The target was the biotin carboxyl carrier protein subunit of acetyl-CoA carboxylase from Acetobacteraceae.

Target sequence: MPHDDNTLADVLTTLVPLMRQHGMASCDVPVGEGQLKLELHPPRIAEAVPHTAPVLAEPATIDALSPEMGIFAEAVVEEGLRVPQNAILGFVEVGPLRLALEAPVAGTVMLCLVPVGSAVGYHQPVFSLQPD

Starting binder, a 91-residue minibinder: GKFYFVLRSKDGKSLQYDGYMEILDDGNLRMVMYIFDPNGKPTDVTAEYIKPIKDKRLLRRLRRDSRFRMRYFRRFLRKEFPNNEIELAPN

A model of the two together, with the target as the first chain:
Amino acid sequence: MPHDDNTLADVLTTLVPLMRQHGMASCDVPVGEGQLKLELHPPRIAEAVPHTAPVLAEPATIDALSPEMGIFAEAVVEEGLRVPQNAILGFVEVGPLRLALEAPVAGTVMLCLVPVGSAVGYHQPVFSLQPD
Amino acid sequence: GKFYFVLRSKDGKSLQYDGYMEILDDGNLRMVMYIFDPNGKPTDVTAEYIKPIKDKRLLRRLRRDSRFRMRYFRRFLRKEFPNNEIELAPN
Repeated sequence: MPHDDNTLADVLTTLVPLMRQHGMASCDVPVGEGQLKLELHPPRIAEAVPHTAPVLAEPATIDALSPEMGIFAEAVVEEGLRVPQNAILGFVEVGPLRLALEAPVAGTVMLCLVPVGSAVGYHQPVFSLQPD
Repeated sequence: GKFYFVLRSKDGKSLQYDGYMEILDDGNLRMVMYIFDPNGKPTDVTAEYIKPIKDKRLLRRLRRDSRFRMRYFRRFLRKEFPNNEIELAPN
């Protein structure tokens, strides 16, 4: 069923051969909540993103994950705060329950990746930490 | 600001896609992508993906916080291209 195959990778792999087989120059299809437009053109060498694009060196980080599907109700830490392993970083509400979101390692909080009040999924990253 | 990405095969050896992502003034996530053949040569296919960001608080943060935007884009790419190695960098 087409609706069961929602990644962009899957759609691209499926559609490009079909477009070539049927001589289609363009195709515009919904994928998830967005719209994917494919166009077949002669190759464009000079306008492509460099194949050896510089890799941005990020500090090694580990994400603190939501313990359950729910609402990210509160962040109790700020960027730059050093926390021990298992420190409470915030809370996720699951119905009447309020579950602690804990640091997986001791480290420094780098970013809060999800706005407070947002729905979060099971094991969705919510904080980014730089380990000690 | 645009974030450029390179998506390679899982072993890191073959270029499969590259392109860029950005958050537009109209509140849409935009991704432009070029597609490569198994030999790492560009094909004649380009792709554009447009997705609205309906959560206004998320959109505001994506616009203000470049590091948050980069991590959001990396997570999007991991989800949509689970069998690829991802390189992502600001312009």

The site comprised a target helix bearing Leu8, Ala9, Leu12, Val16 and Arg20, and a neighboring stretch from Gln35 to His41 that paired with the binder's fourth strand through backbone hydrogen bonds. All structures and binding outcomes described here were computed, and none was measured. Each variant was built on the baseline, the best design so far, and its changes were carried forward only if predicted binding improved.

Variant 1 had glutamine in place of Phe36, which made no stable target contact, and lysine in place of Val45, which lay against target Val16 and Leu40. In terms of predicted binding, this was a step backward from the baseline. Lys45 kept those neighbors but brought a positive charge close to target Arg20, probably a poor fit for this hydrophobic spot.

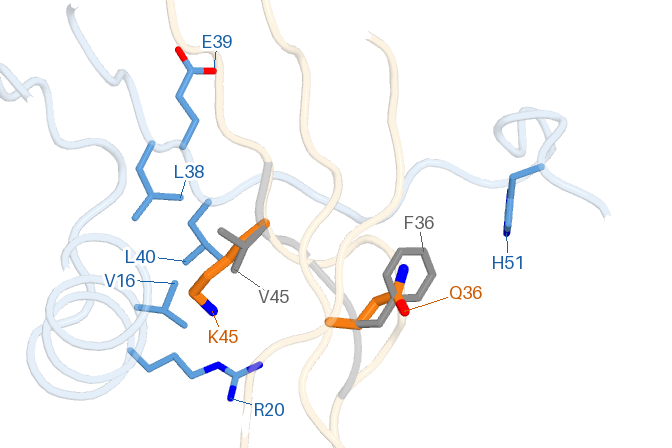
Lysine in place of Val45 and glutamine in place of Phe36, with target Val16, Arg20 and Leu40; old side chains are gray, new ones orange and target residues blue. Throughout, dashed lines are the polar contacts of just the one model drawn; some don't hold up in repeat predictions, and the text doesn't count them.

Variant 2 had leucine in place of loop residue Pro42 and lysine in place of Arg57 in the first helix, neither a regular contact. Modelled against the target, it showed a large loss in affinity. The new residues made no lasting contact either, but the binder moved, separating Tyr17 from target Leu12 and Asp44 from target His41. Proline may have held the loop in shape.

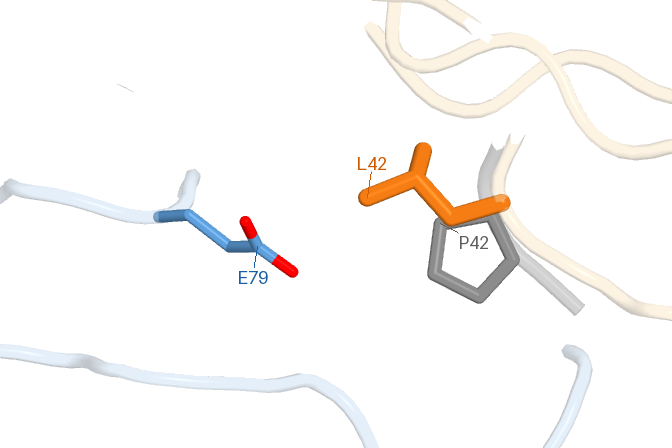
Leucine in place of Pro42, with target Glu79 and the old binder overlaid on the new pose.

Variant 3 had serine in place of Leu58 and valine in place of Met70, helical residues that did not engage the target. The predicted effect was to leave binding about as it was. Both positions stayed out of contact, which probably explained the tolerance.

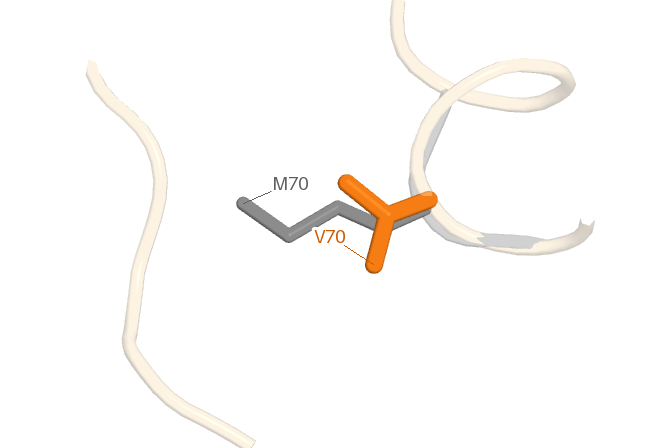
Valine in place of Met70, with the old binder overlaid and no target residue near enough to draw.

Variant 4 had glutamate in place of Ala47, which grazed target Leu12, Leu36, Lys37 and Leu38, and tyrosine in place of the noncontacting Leu58. The direction of predicted binding was sharply downward. Glu47 formed a backbone hydrogen bond with target Glu39, but the like charges sat close, and binder Val45 left target Leu40. A charge among these leucines probably disturbed the strand pairing.

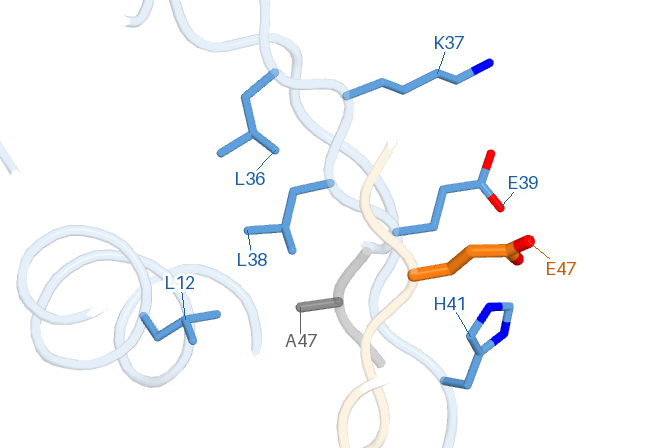
Glutamate in place of Ala47, with target Leu12, Leu36, Leu38 and Glu39.

Variant 5 had serine in place of Asp18 in the second strand and lysine in place of Arg75 in the second helix, both without persistent contacts. In models of the complex, it bound about as favorably as the baseline. Ser18 only brushed target Tyr122 and Lys75 remained free, apparently adding little.

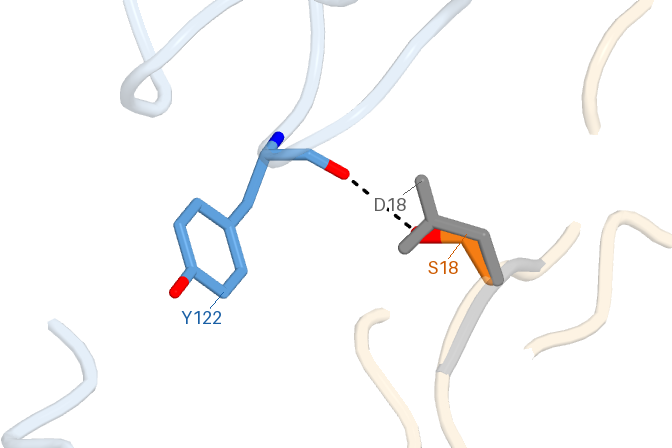
Serine in place of Asp18, with target Tyr122 and the old binder overlaid.

Variant 6 had serine in place of Ile50, whose backbone bonded to target Gln35, and phenylalanine in place of Glu80, which lay against target Leu8 and hydrogen-bonded to the backbone of Leu8 and Ala9. For predicted binding, this was a setback. Ser50 kept its bond. Phe80 reached target Thr7, Leu8 and Val31 and made backbone bonds, but lacked the side-chain bond to Leu8. Glutamate may have capped the start of the target helix, where backbone amides need acceptors, although serine could also have weakened the strand.

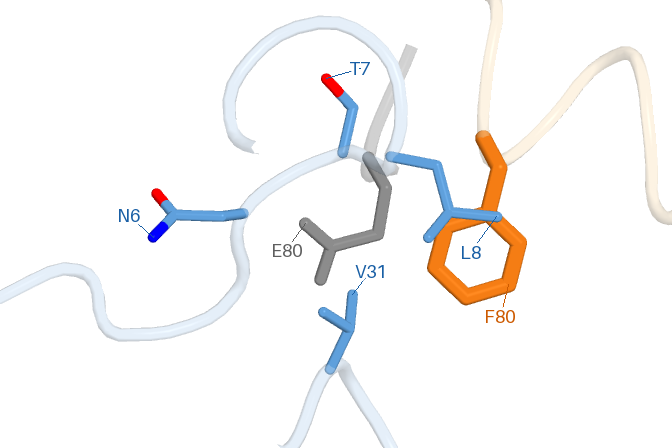
Phenylalanine in place of Glu80, with target Thr7, Leu8 and Val31.

Variant 7 had asparagine in place of both Arg57 and Arg61, neither of which held the target. Computed affinity was essentially unchanged. Asn61 hydrogen-bonded to target Glu79 and binder Phe68 met target Leu111, but these contacts outside the main site brought no evident benefit.

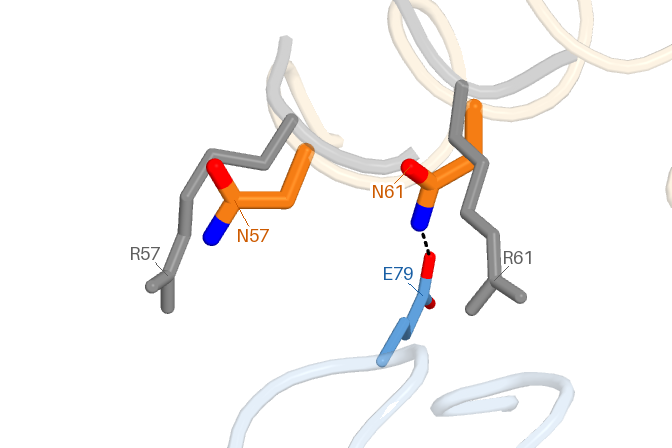
Asparagine in place of Arg61 and Arg57, with target Glu79 and the old binder overlaid.

Variant 8 had valine in place of Ile50, the backbone partner of target Gln35, and leucine in place of the noncontacting Arg57. The changes were predicted to leave binding much the same. Val50 preserved the bond, and valine, being branched like isoleucine, probably suited the strand equally well.

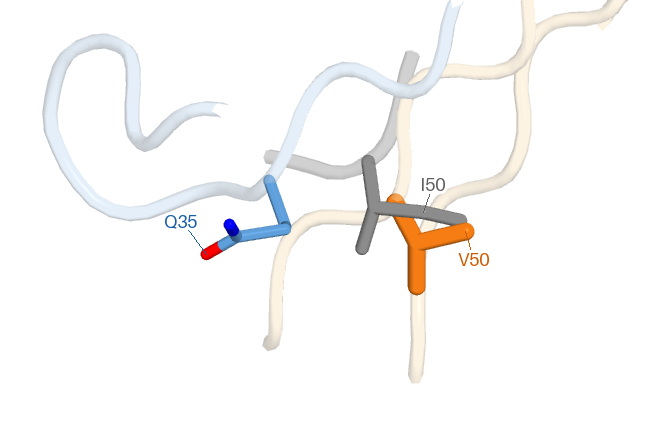
Valine in place of Ile50, with target Gln35.

Variant 9 had tyrosine in place of Lys51, which rested against target Glu33 and Gly34, and isoleucine in place of Leu58, which had no regular partner. Predicted binding moved in neither direction. Tyr51 retained only Glu33, suggesting that this end of the strand was permissive.

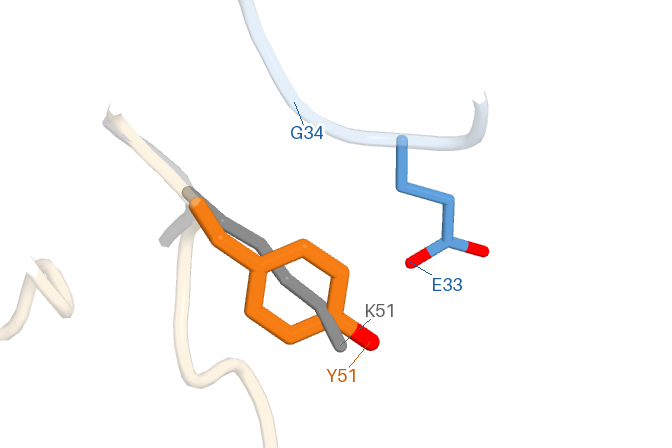
Tyrosine in place of Lys51, with target Glu33 and Gly34 and the old binder overlaid.

Variant 10 had tryptophan in place of Tyr17, which touched target Leu12, and leucine in place of Glu80, the partner of target Leu8 and Ala9. In the modelled complex, it bound less favorably than the baseline. Trp17 still met Leu12 and Leu80 still met Leu8, but the hydrogen bonds at position 80 disappeared. This again suggested a need for an acceptor there, though tryptophan's bulk may have contributed.

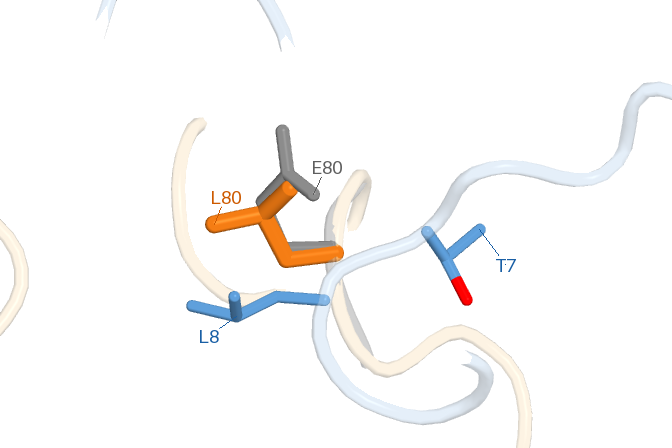
Leucine in place of Glu80, with target Thr7 and Leu8 and the old binder overlaid.

Variant 11 had lysine in place of Val45, beside target Val16 and Leu40, and tyrosine in place of the noncontacting Pro90. In predicted binding, it was a long step back from the baseline. Lys45 again approached target Arg20, making repulsion a likely cause. Tyr90 found no partner, and the contacts did not explain why the loss exceeded that of variant 1.

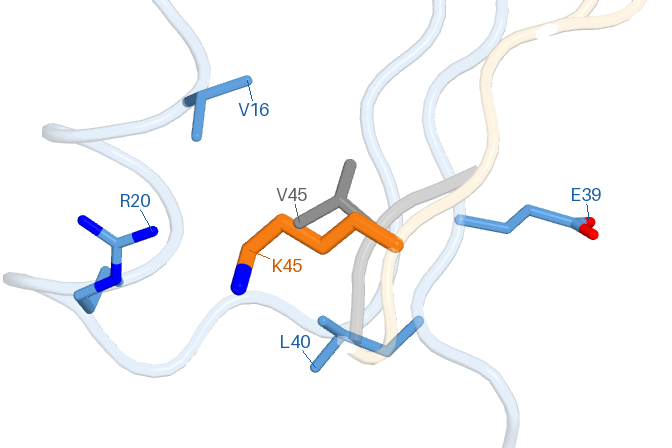
Lysine in place of Val45, with target Val16, Arg20 and Leu40 and the old binder overlaid.

Variant 12 had isoleucine in place of Val6, a first-strand residue without stable contacts, and asparagine in place of Asp44, which formed a salt bridge with target Arg20 and a backbone bond with target His41. The calculation showed a gain in affinity, and this became the baseline. Asn44 kept the backbone bond but not the salt bridge. The binder settled differently, with Ile6 against target Val94, Tyr4 against target Pro96 and Arg8 paired with target Glu68. Engaging this second surface probably helped, but neither change was tested alone.

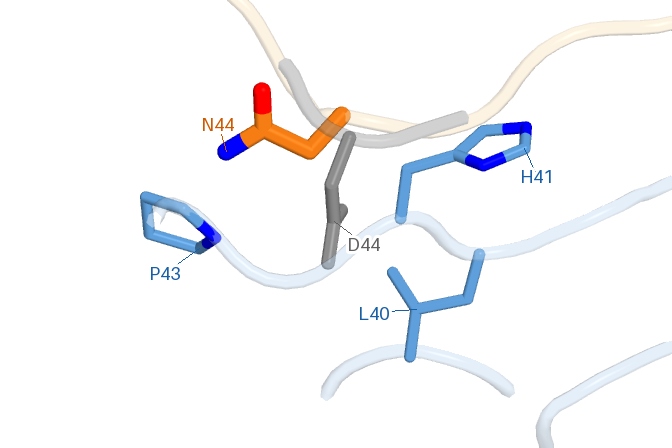
Asparagine in place of Asp44, with target Leu40, His41 and Pro43 and the old binder overlaid.

Variant 13 had arginine in place of Lys41 and glutamate in place of Lys79, which only skimmed target Gly121 and Thr7, respectively. Their predicted effect was to leave binding as it stood. Both contacts remained marginal, probably too slight for even a charge reversal to matter.

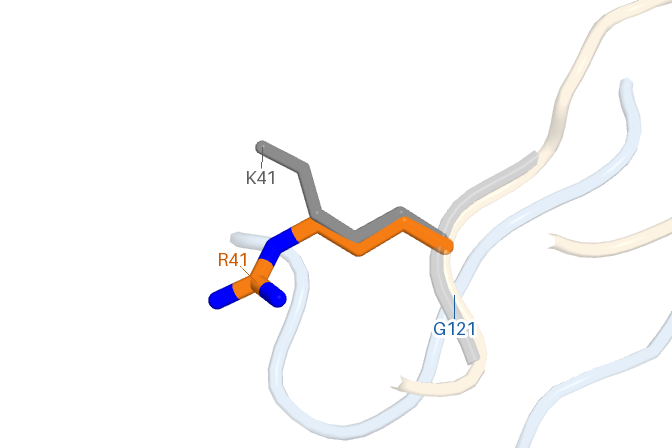
Arginine in place of Lys41, with target Gly121.

Variant 14 had arginine in place of both Met31, which grazed target Leu8, and Glu80, which bonded to target Leu8 and Ala9. Predicted binding turned steeply downward. The binder adopted a different pose, with Arg31 still grazing Leu8 and Arg80 abandoning the helix for a salt bridge with target Asp5. Arginine could not supply glutamate's acceptor, and a charge near Leu8 may have added to the cost.

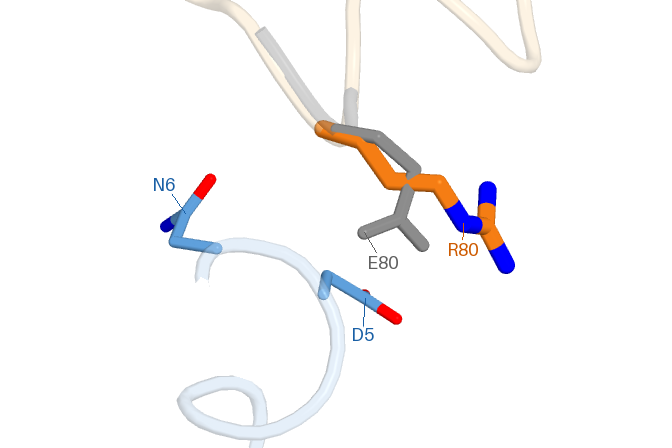
Arginine in place of Glu80, with target Asp5 and Asn6 and the old binder overlaid.

Variant 15 had threonine in place of Tyr34, which lay against target Ile71, and aspartate in place of Asn44, the backbone partner of target His41. In the model, it bound about as well as the baseline. Thr34 only brushed target Ile71 and Ala119, while Asp44 kept the backbone bond without regaining the salt bridge. Position 44 thus seemed to act mainly through its backbone.

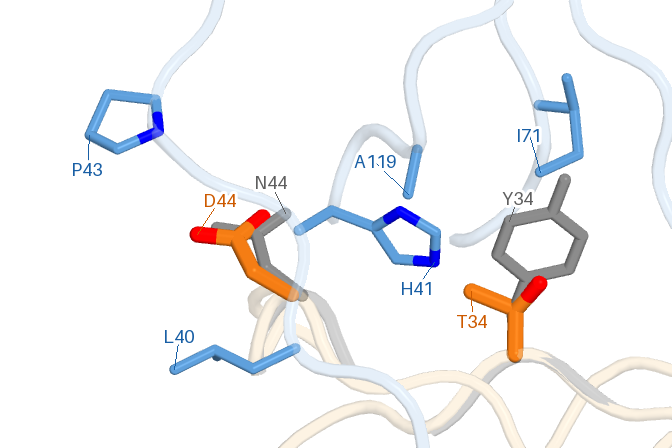
Aspartate in place of Asn44 and threonine in place of Tyr34, with target His41, Ile71 and Ala119.

Variant 16 had isoleucine in place of Tyr4, which touched target Gly95 and Pro96, and tyrosine in place of Asp18, which now hydrogen-bonded to the backbone of target Gly95. In terms of predicted binding, it improved on the baseline and replaced it. Ile4 only grazed target Leu97, whereas Tyr18 lay against target Met69 and Val94, and binder Ile35 reached target Leu12. The Ile6 contact and Arg8 salt bridge were lost. Covering hydrophobic surface with a ring may have outweighed those losses, though the changes were not separated.

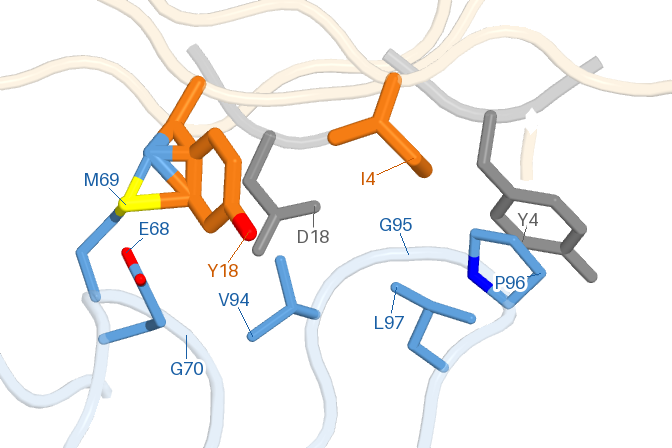
Tyrosine in place of Asp18 and isoleucine in place of Tyr4, with target Met69, Val94, Gly95, Pro96 and Leu97.

Variant 17 had histidine in place of Tyr18, beside target Met69 and Val94, and phenylalanine in place of Tyr49, which contacted target Leu8, Val31 and Gly34 through Leu36 and hydrogen-bonded to the Val31 and Gly34 backbone. Modelled affinity showed no real change. His18 kept Val94 and bonded to target Gly95. Phe49 lost Val31 and the hydrogen bonds but retained its other neighbors, and binder Arg8 rejoined target Glu68. The rings may have sufficed, or gains may have offset losses.

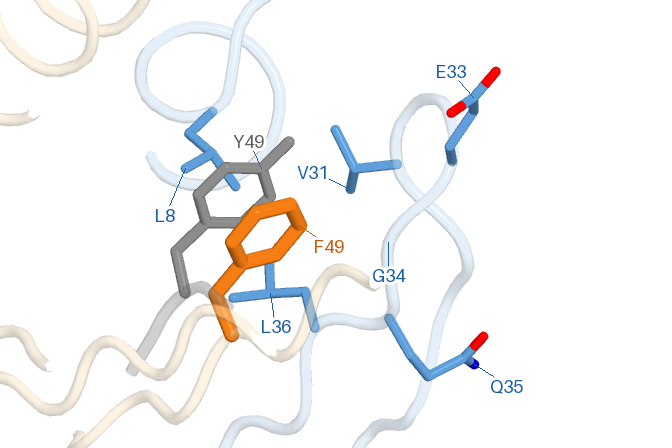
Phenylalanine in place of Tyr49, with target Leu8, Val31, Gly34, Gln35 and Leu36.

The best design was variant 16, carrying Ile4, Ile6, Tyr18 and Asn44. It was predicted to bind far better than the starting design, with a confidently modelled interface.

Final sequence: GKFIFILRSKDGKSLQYYGYMEILDDGNLRMVMYIFDPNGKPTNVTAEYIKPIKDKRLLRRLRRDSRFRMRYFRRFLRKEFPNNEIELAPN

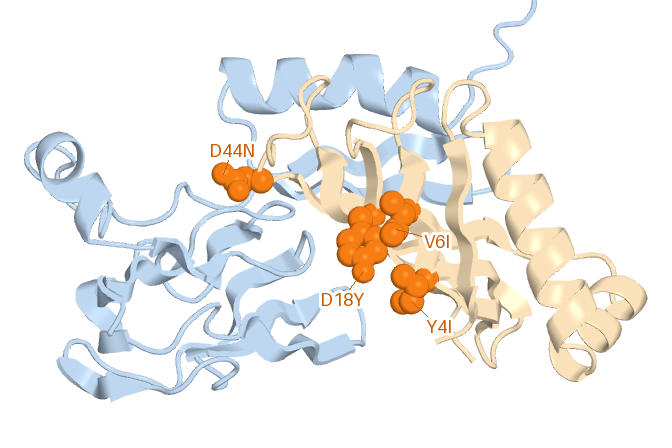
The final complex, with the target pale blue, the binder pale orange and side chains that differ from the start as orange spheres.

Although changes always came in pairs, the predictions favored a binder that paired with the target's strand through the backbone of positions 44, 46, 48 and 50 and covered the adjacent hydrophobic face. That meant a nonpolar residue at 45 for target Val16, Leu38 and Leu40, a small uncharged one at 47, an aromatic ring at 49 near target Leu8 and Leu36, and Tyr17, Met33, Ile35 and Phe81 around target Leu12. They also favored glutamate at 80, at the start of the target helix, and a ring at 18 facing the surface formed by target Met69 and Val94. They disfavored variants with lysine at 45 near target Arg20, glutamate at 47 near target Glu39, a hydrophobic or positive residue at 80 and, less certainly, leucine in place of Pro42.